# Fitting a nanobody to a mitomycin resistance protein

A protein surface that mixes small hydrophobic side chains, charged groups and exposed backbone poses an awkward chemical problem. A binder has to cover the greasy parts while compensating any polar group it takes away from water. Here, a series of nanobody variants faced such a surface, formed by helices and their connecting loops on a bacterial mitomycin resistance protein. All structures and binding outcomes below were computed rather than measured.

Target sequence: MPKAETAALAKVLTDIPNIGASIAQDLHSVGINTPADVAHMDPLAVFEALRTPMGHRHDLCVLDTFMAAKKFMNGGPRQPWWDFTAERKALLAKHDRR

Starting nanobody: EVQLVESGGGVVQPGGSLRLSCAASGFTINFYVMAWYRQAAGIERELIASITLIGRGDYVDSVKGRFTISRDNSENTMYLQMNSLRAEDTGLYYCARKQTVRSRPDYWGQGTLVTVSS

Residues are numbered sequentially along each chain, without an antibody numbering scheme. In the starting model, the binder's F31, in CDR1, rested against target A45 and E48. In CDR2, L53 and I54 covered a patch that included target V30 and M41, while R56 formed a salt bridge with target D37. In CDR3, Q99, T100 and V101 reached from target T52 across to S29. Each candidate was made from the current lead, the best design up to that point.

1. The modeled complex suggested that I54V/V101L tightened binding relative to the starting design. The smaller V54 kept isoleucine's contacts with target D37 and M41 and added one with I32. L101 preserved the backbone hydrogen bond to target S29, while its packing moved from S29 and V30 to V30 and G31. Both swaps changed shape while staying hydrophobic, so a better fit was plausible, though neither could be credited alone. This candidate became the current lead.

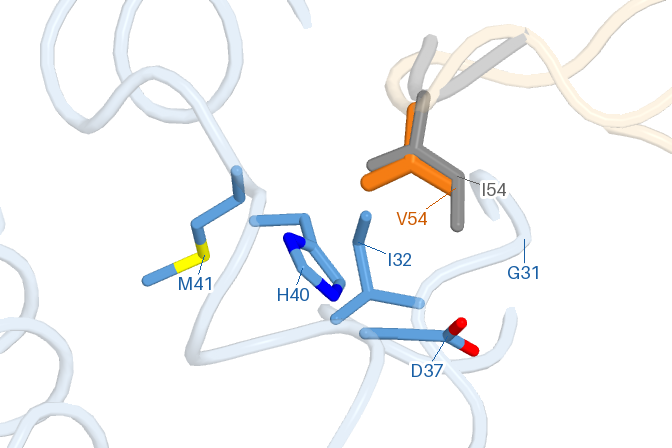
The I54V swap near target I32, D37 and M41, with the old side chain in gray, the new one in orange and target residues in blue. The close-ups each come from a single predicted structure, whose polar contacts are dashed; the discussion ignores those that don't recur across predictions.

2. The Q99R/L101Y variant's predicted affinity sank far below that of the current lead. Q99 had rested on target T52, and L101 on target V30 and G31, but the variant could not be placed reliably on the target. The added charge or bulk may have disrupted CDR3, and both swaps were dropped.

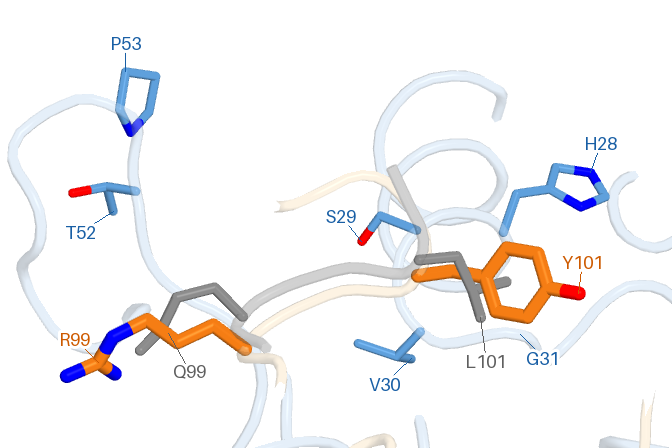
L101Y and Q99R beside target S29, V30, G31, T52 and P53.

3. With F31Y, the modeled interaction gained strength over the current lead. Tyrosine lay against target A45 and E48 just as phenylalanine had, and elsewhere L101 lost its contact with target G31. A ring with a polar hydroxyl may suit a spot bordered by glutamate, but no new hydrogen bond appeared to explain the gain. Y31 was carried forward with V54 and L101.

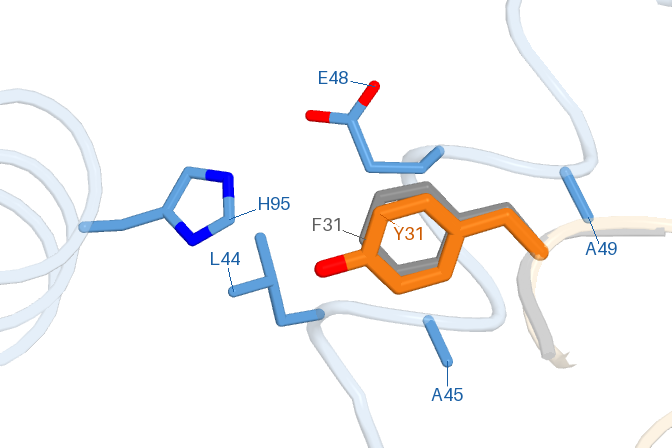
F31Y among target L44, A45, E48, A49 and H95.

4. Modeling suggested that Y31V/T52F/R56Y greatly loosened binding. In the current lead, Y31 covered target A45 and E48, the binder's T52 touched target G31, and R56 bonded to both the G31 backbone and the D37 carboxylate. No dependable binding geometry emerged for the variant. Tyrosine cannot form arginine's salt bridge, but that possible cost could not be separated from shrinking position 31 or enlarging position 52.

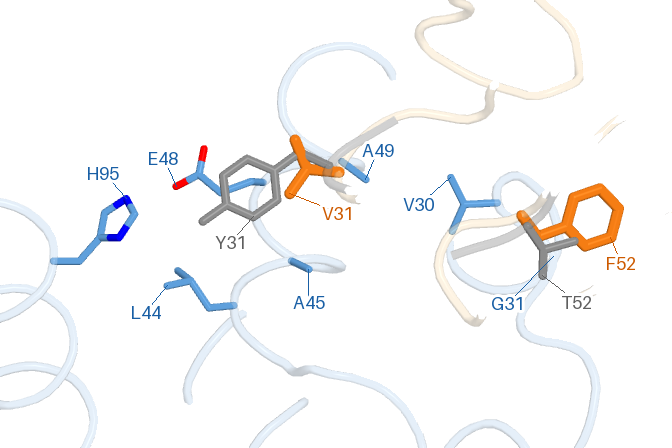
Y31V and T52F, laid onto the earlier design's pose, near target V30, G31, A45 and E48.

5. The Y31R variant's computed affinity fell below that of the current lead. Arginine still lay against target A45 and E48, but formed no salt bridge with the glutamate. The binder's L53 also shifted from target A45 to V46. A flat ring probably covered this stretch of helix better than a flexible charged chain, and Y31 stayed.

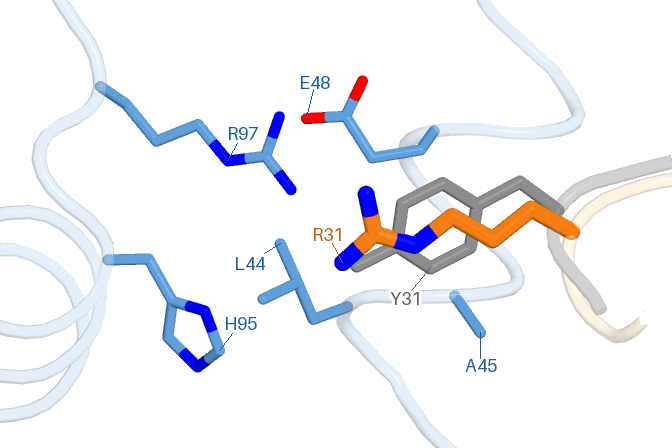
Y31R with target L44, A45, E48, H95 and R97.

6. The interaction predicted for Y31F/R56K/T100Y lost a great deal of strength against the current lead. T100 had fitted against target S29 and P53, but the new pose was too uncertain to read. Phenylalanine at 31 had already ranked below tyrosine. Beyond that, lysine may have been unable to engage target G31 and D37 together as arginine did, or Y100 may have been too large.

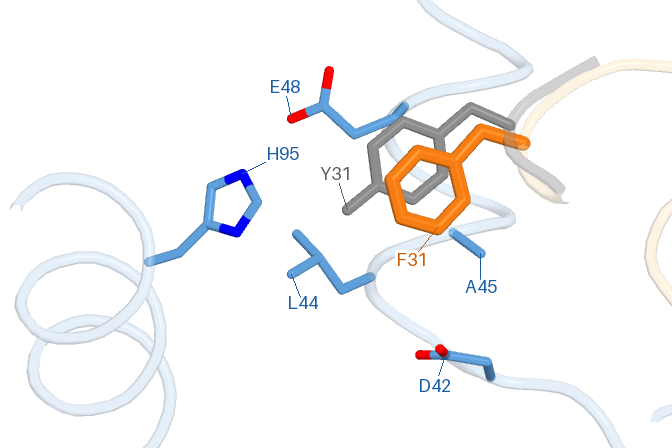
Y31F, superimposed on the earlier design's pose, beside target D42, L44, A45 and E48.

7. The model indicated that Q99R/L101Y, now on the Y31 background, loosened binding sharply. In the current lead, Q99 both touched and hydrogen-bonded to target T52, while L101 met target V30 and the S29 backbone. As in candidate 2, no trustworthy pose emerged, so tyrosine in CDR1 did not rescue this pair of swaps.

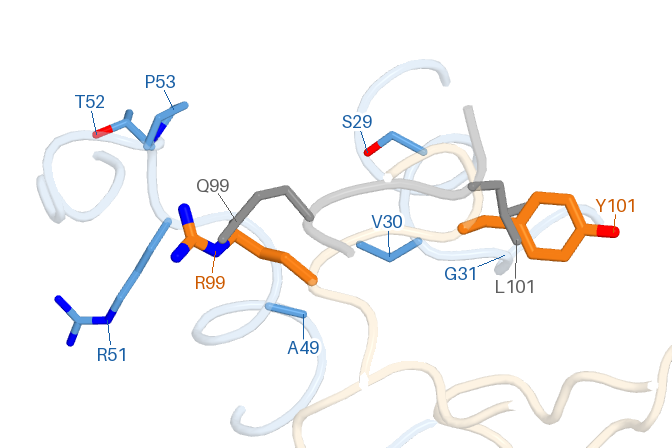
Q99R and L101Y near target S29, V30, R51 and T52.

8. The T52Y/R56N/L101K variant's expected affinity dropped far below that of the current lead. Y52 still touched target G31, and N56 kept the hydrogen bond to its backbone, but the D37 salt bridge was gone. K101 retained the backbone bond to target S29 and added hydrogen bonds to target H28 and N33, while giving up packing against V30. L53 again moved from target A45 to V46. The new polar contacts apparently did not repay the lost charge pairing and hydrophobic contact.

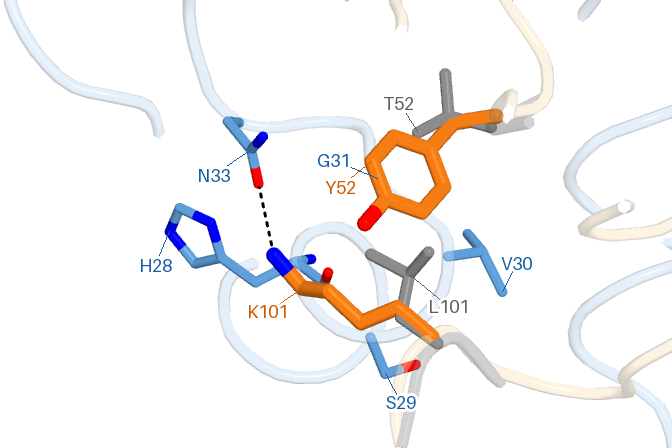
L101K and T52Y alongside target H28, S29, V30, G31 and N33.

9. With N30S/T52N/Q99E, the computed interaction was much weaker than that of the current lead. The binder's N30 had only grazed target D42 and A45, its T52 had touched target G31, and Q99 had hydrogen-bonded to target T52. The variant lacked a reliable pose. Replacing glutamine's amide with a carboxylate removed a hydrogen-bond donor and added charge, which offered one possible explanation.

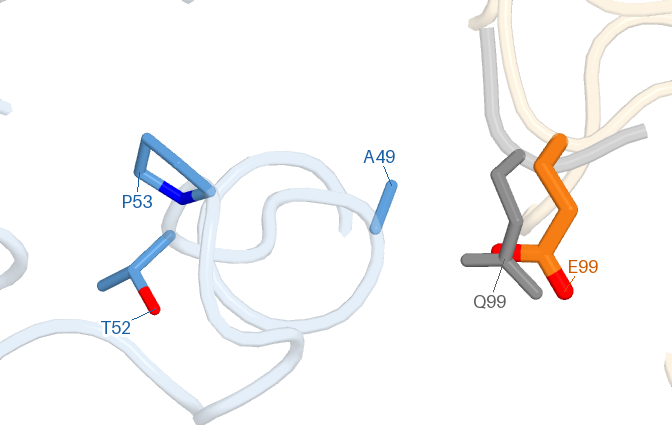
Q99E next to target A49, T52 and P53.

10. The modeled complex pointed to much looser binding for Q99R/L101V. V101 kept leucine's backbone bond to target S29 and its contact with V30. R99, however, lost the hydrogen bond to target T52 and merely brushed V30 and R51. T100 let go of target P53, and L53 exchanged target A45 and A49 for V46. Since valine preserved its local contacts, arginine seemed the likelier source of the disturbance.

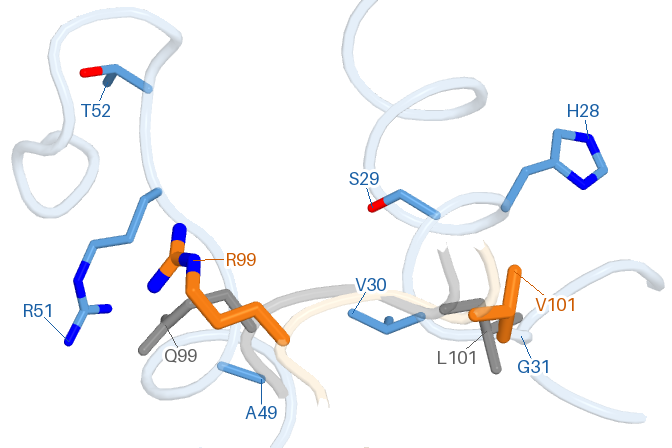
L101V and Q99R with target S29, V30, A49, R51 and T52.

11. The Y31H/L101T variant's affinity was predicted to sink below that of the current lead. H31 still met target A45 and E48, T101 kept the contacts with target S29 and V30, and L53 slid from target A45 to V46. With so little changed, the contacts did not clearly explain the loss. Both replacements were smaller and more polar, and may have buried less hydrophobic surface.

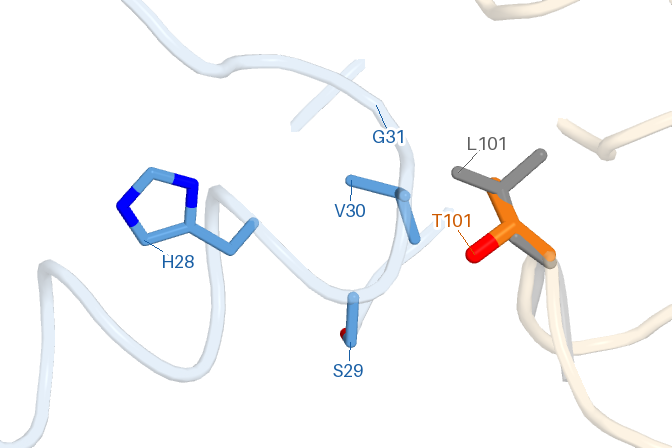
L101T beside target H28, S29, V30 and G31.

12. With Q99R alone, the predicted interaction lost strength against the current lead. Glutamine's hydrogen bond and packing with target T52 gave way to contact with target R51, bringing two positive charges close together. T100 also lost target P53. Repulsion and the missing hydrogen bond were plausible causes, and this swap probably contributed to the losses in candidates 2, 7 and 10.

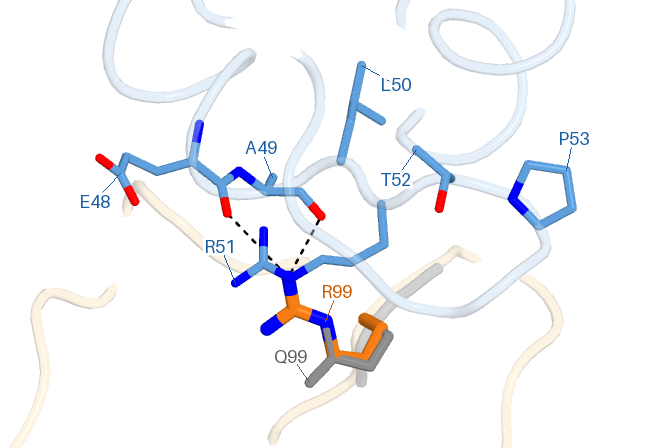
Q99R among target E48, A49, R51, T52 and P53.

13. The model suggested that L53I greatly loosened binding versus the current lead. Isoleucine kept the backbone hydrogen bond to target V30 and the packing against V30 and A49, but touched V46 instead of A45. Next door, V54 lost target D37, while L101 regained target G31. These were modest changes for so large a drop. Isoleucine branches closer to the backbone than leucine, which may have altered how CDR2 sat on the target.

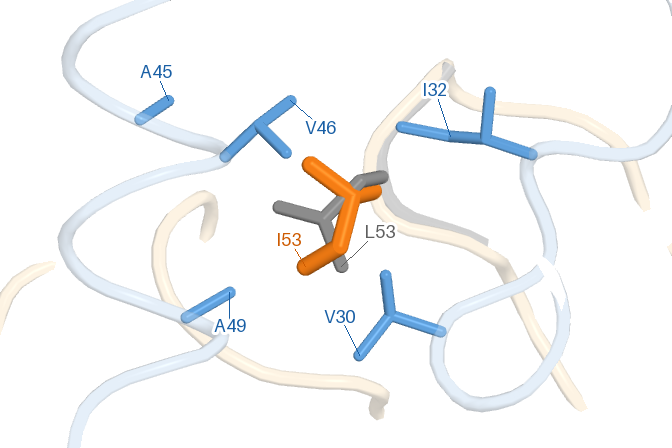
L53I surrounded by target V30, I32, A45, V46 and A49.

14. The L53I/T100L/L101N variant's computed affinity fell far below that of the current lead. The original residues had together covered target S29, V30, A45, A49 and P53, and the model found no convincing placement for their replacements. L53I had been very costly by itself, so this result said little about leucine at 100 or asparagine at 101.

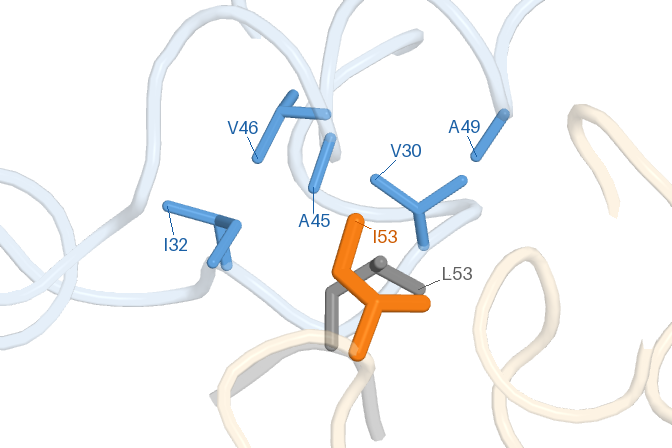
The L53I swap of this candidate, with target V30, I32, A45, V46 and A49.

15. With T52N/G55D/L101V, the modeled interaction gained strength over the current lead. N52 kept threonine's contact with target G31 and added a hydrogen bond to its backbone. V101, a return to the starting residue, held the backbone bond to target S29 and packed against both S29 and V30. D55, like the glycine before it, made no consistent target contact. The added hydrogen bond was an appealing explanation, but N52 was never tested alone and had also appeared in the much weaker candidate 9. All three swaps were carried forward.

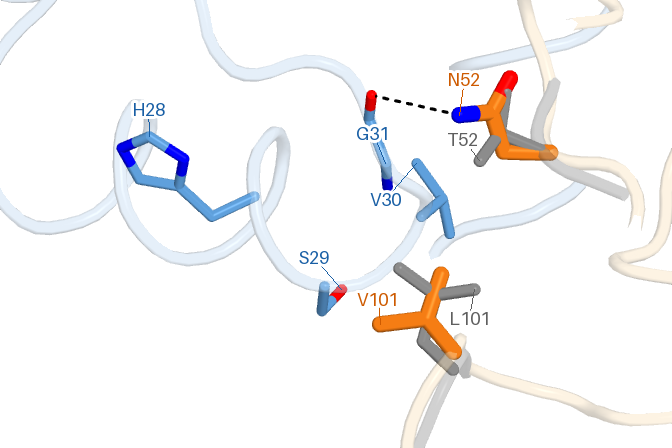
L101V and T52N near target H28, S29, V30 and G31.

16. Modeling indicated that T100H/V101S made binding far looser than in the current lead. T100 had rested against target S29, and V101 against S29 and V30, but the variant's position on the target was uncertain. Serine offered little hydrophobic surface to V30, and histidine may have fitted poorly in threonine's space. Neither swap was kept.

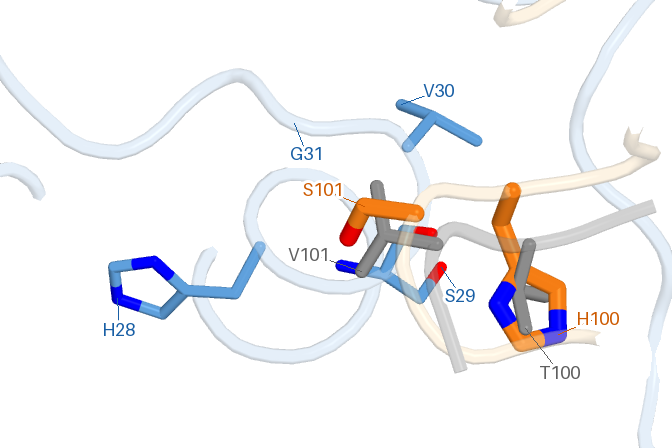
V101S and T100H beside target H28, S29, V30 and G31.

The best design overall was candidate 15, with predicted binding far stronger than that of the starting nanobody. It differed from the start by F31Y/T52N/I54V/G55D, since position 101 had returned to valine.

Final sequence: EVQLVESGGGVVQPGGSLRLSCAASGFTINYYVMAWYRQAAGIERELIASINLVDRGDYVDSVKGRFTISRDNSENTMYLQMNSLRAEDTGLYYCARKQTVRSRPDYWGQGTLVTVSS

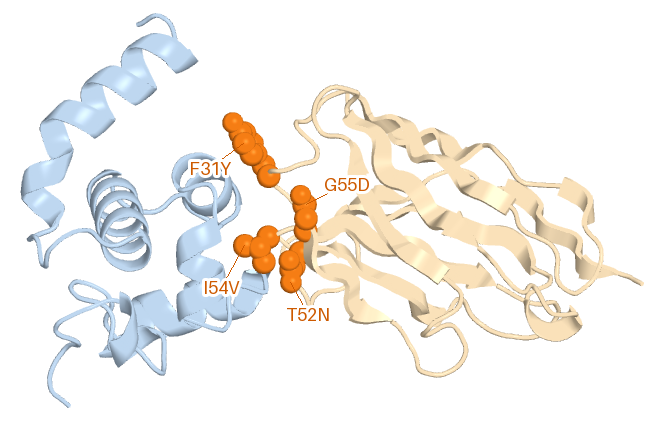
The whole final complex, with the target in pale blue, the binder in pale orange and the side chains that differ from the start as orange spheres.

The predictions favored a binder that paired with the exposed backbone of target S29, V30 and G31 and surrounded those hydrogen bonds with compact packing. V101 bonded to S29, L53 to V30, and both N52 and R56 to G31. In CDR2, the preferred set was asparagine at 52, leucine at 53, a small hydrophobic residue at 54 against target M41, and arginine at 56 to pair with target D37. In CDR1, tyrosine at 31 was the best tested cover for target A45 and E48. CDR3 did best with a neutral, hydrogen-bonding glutamine at 99, which reached the backbone of target A49 in the final model, followed by threonine at 100 and valine or leucine at 101.

The clearest things to avoid, each tested alone, were isoleucine at 53, arginine at 31, and arginine at 99 beside target R51. The predictions also went against every candidate that replaced R56, enlarged T100, or put a polar or aromatic residue at 101, though those swaps always came with others, so their individual costs remained uncertain.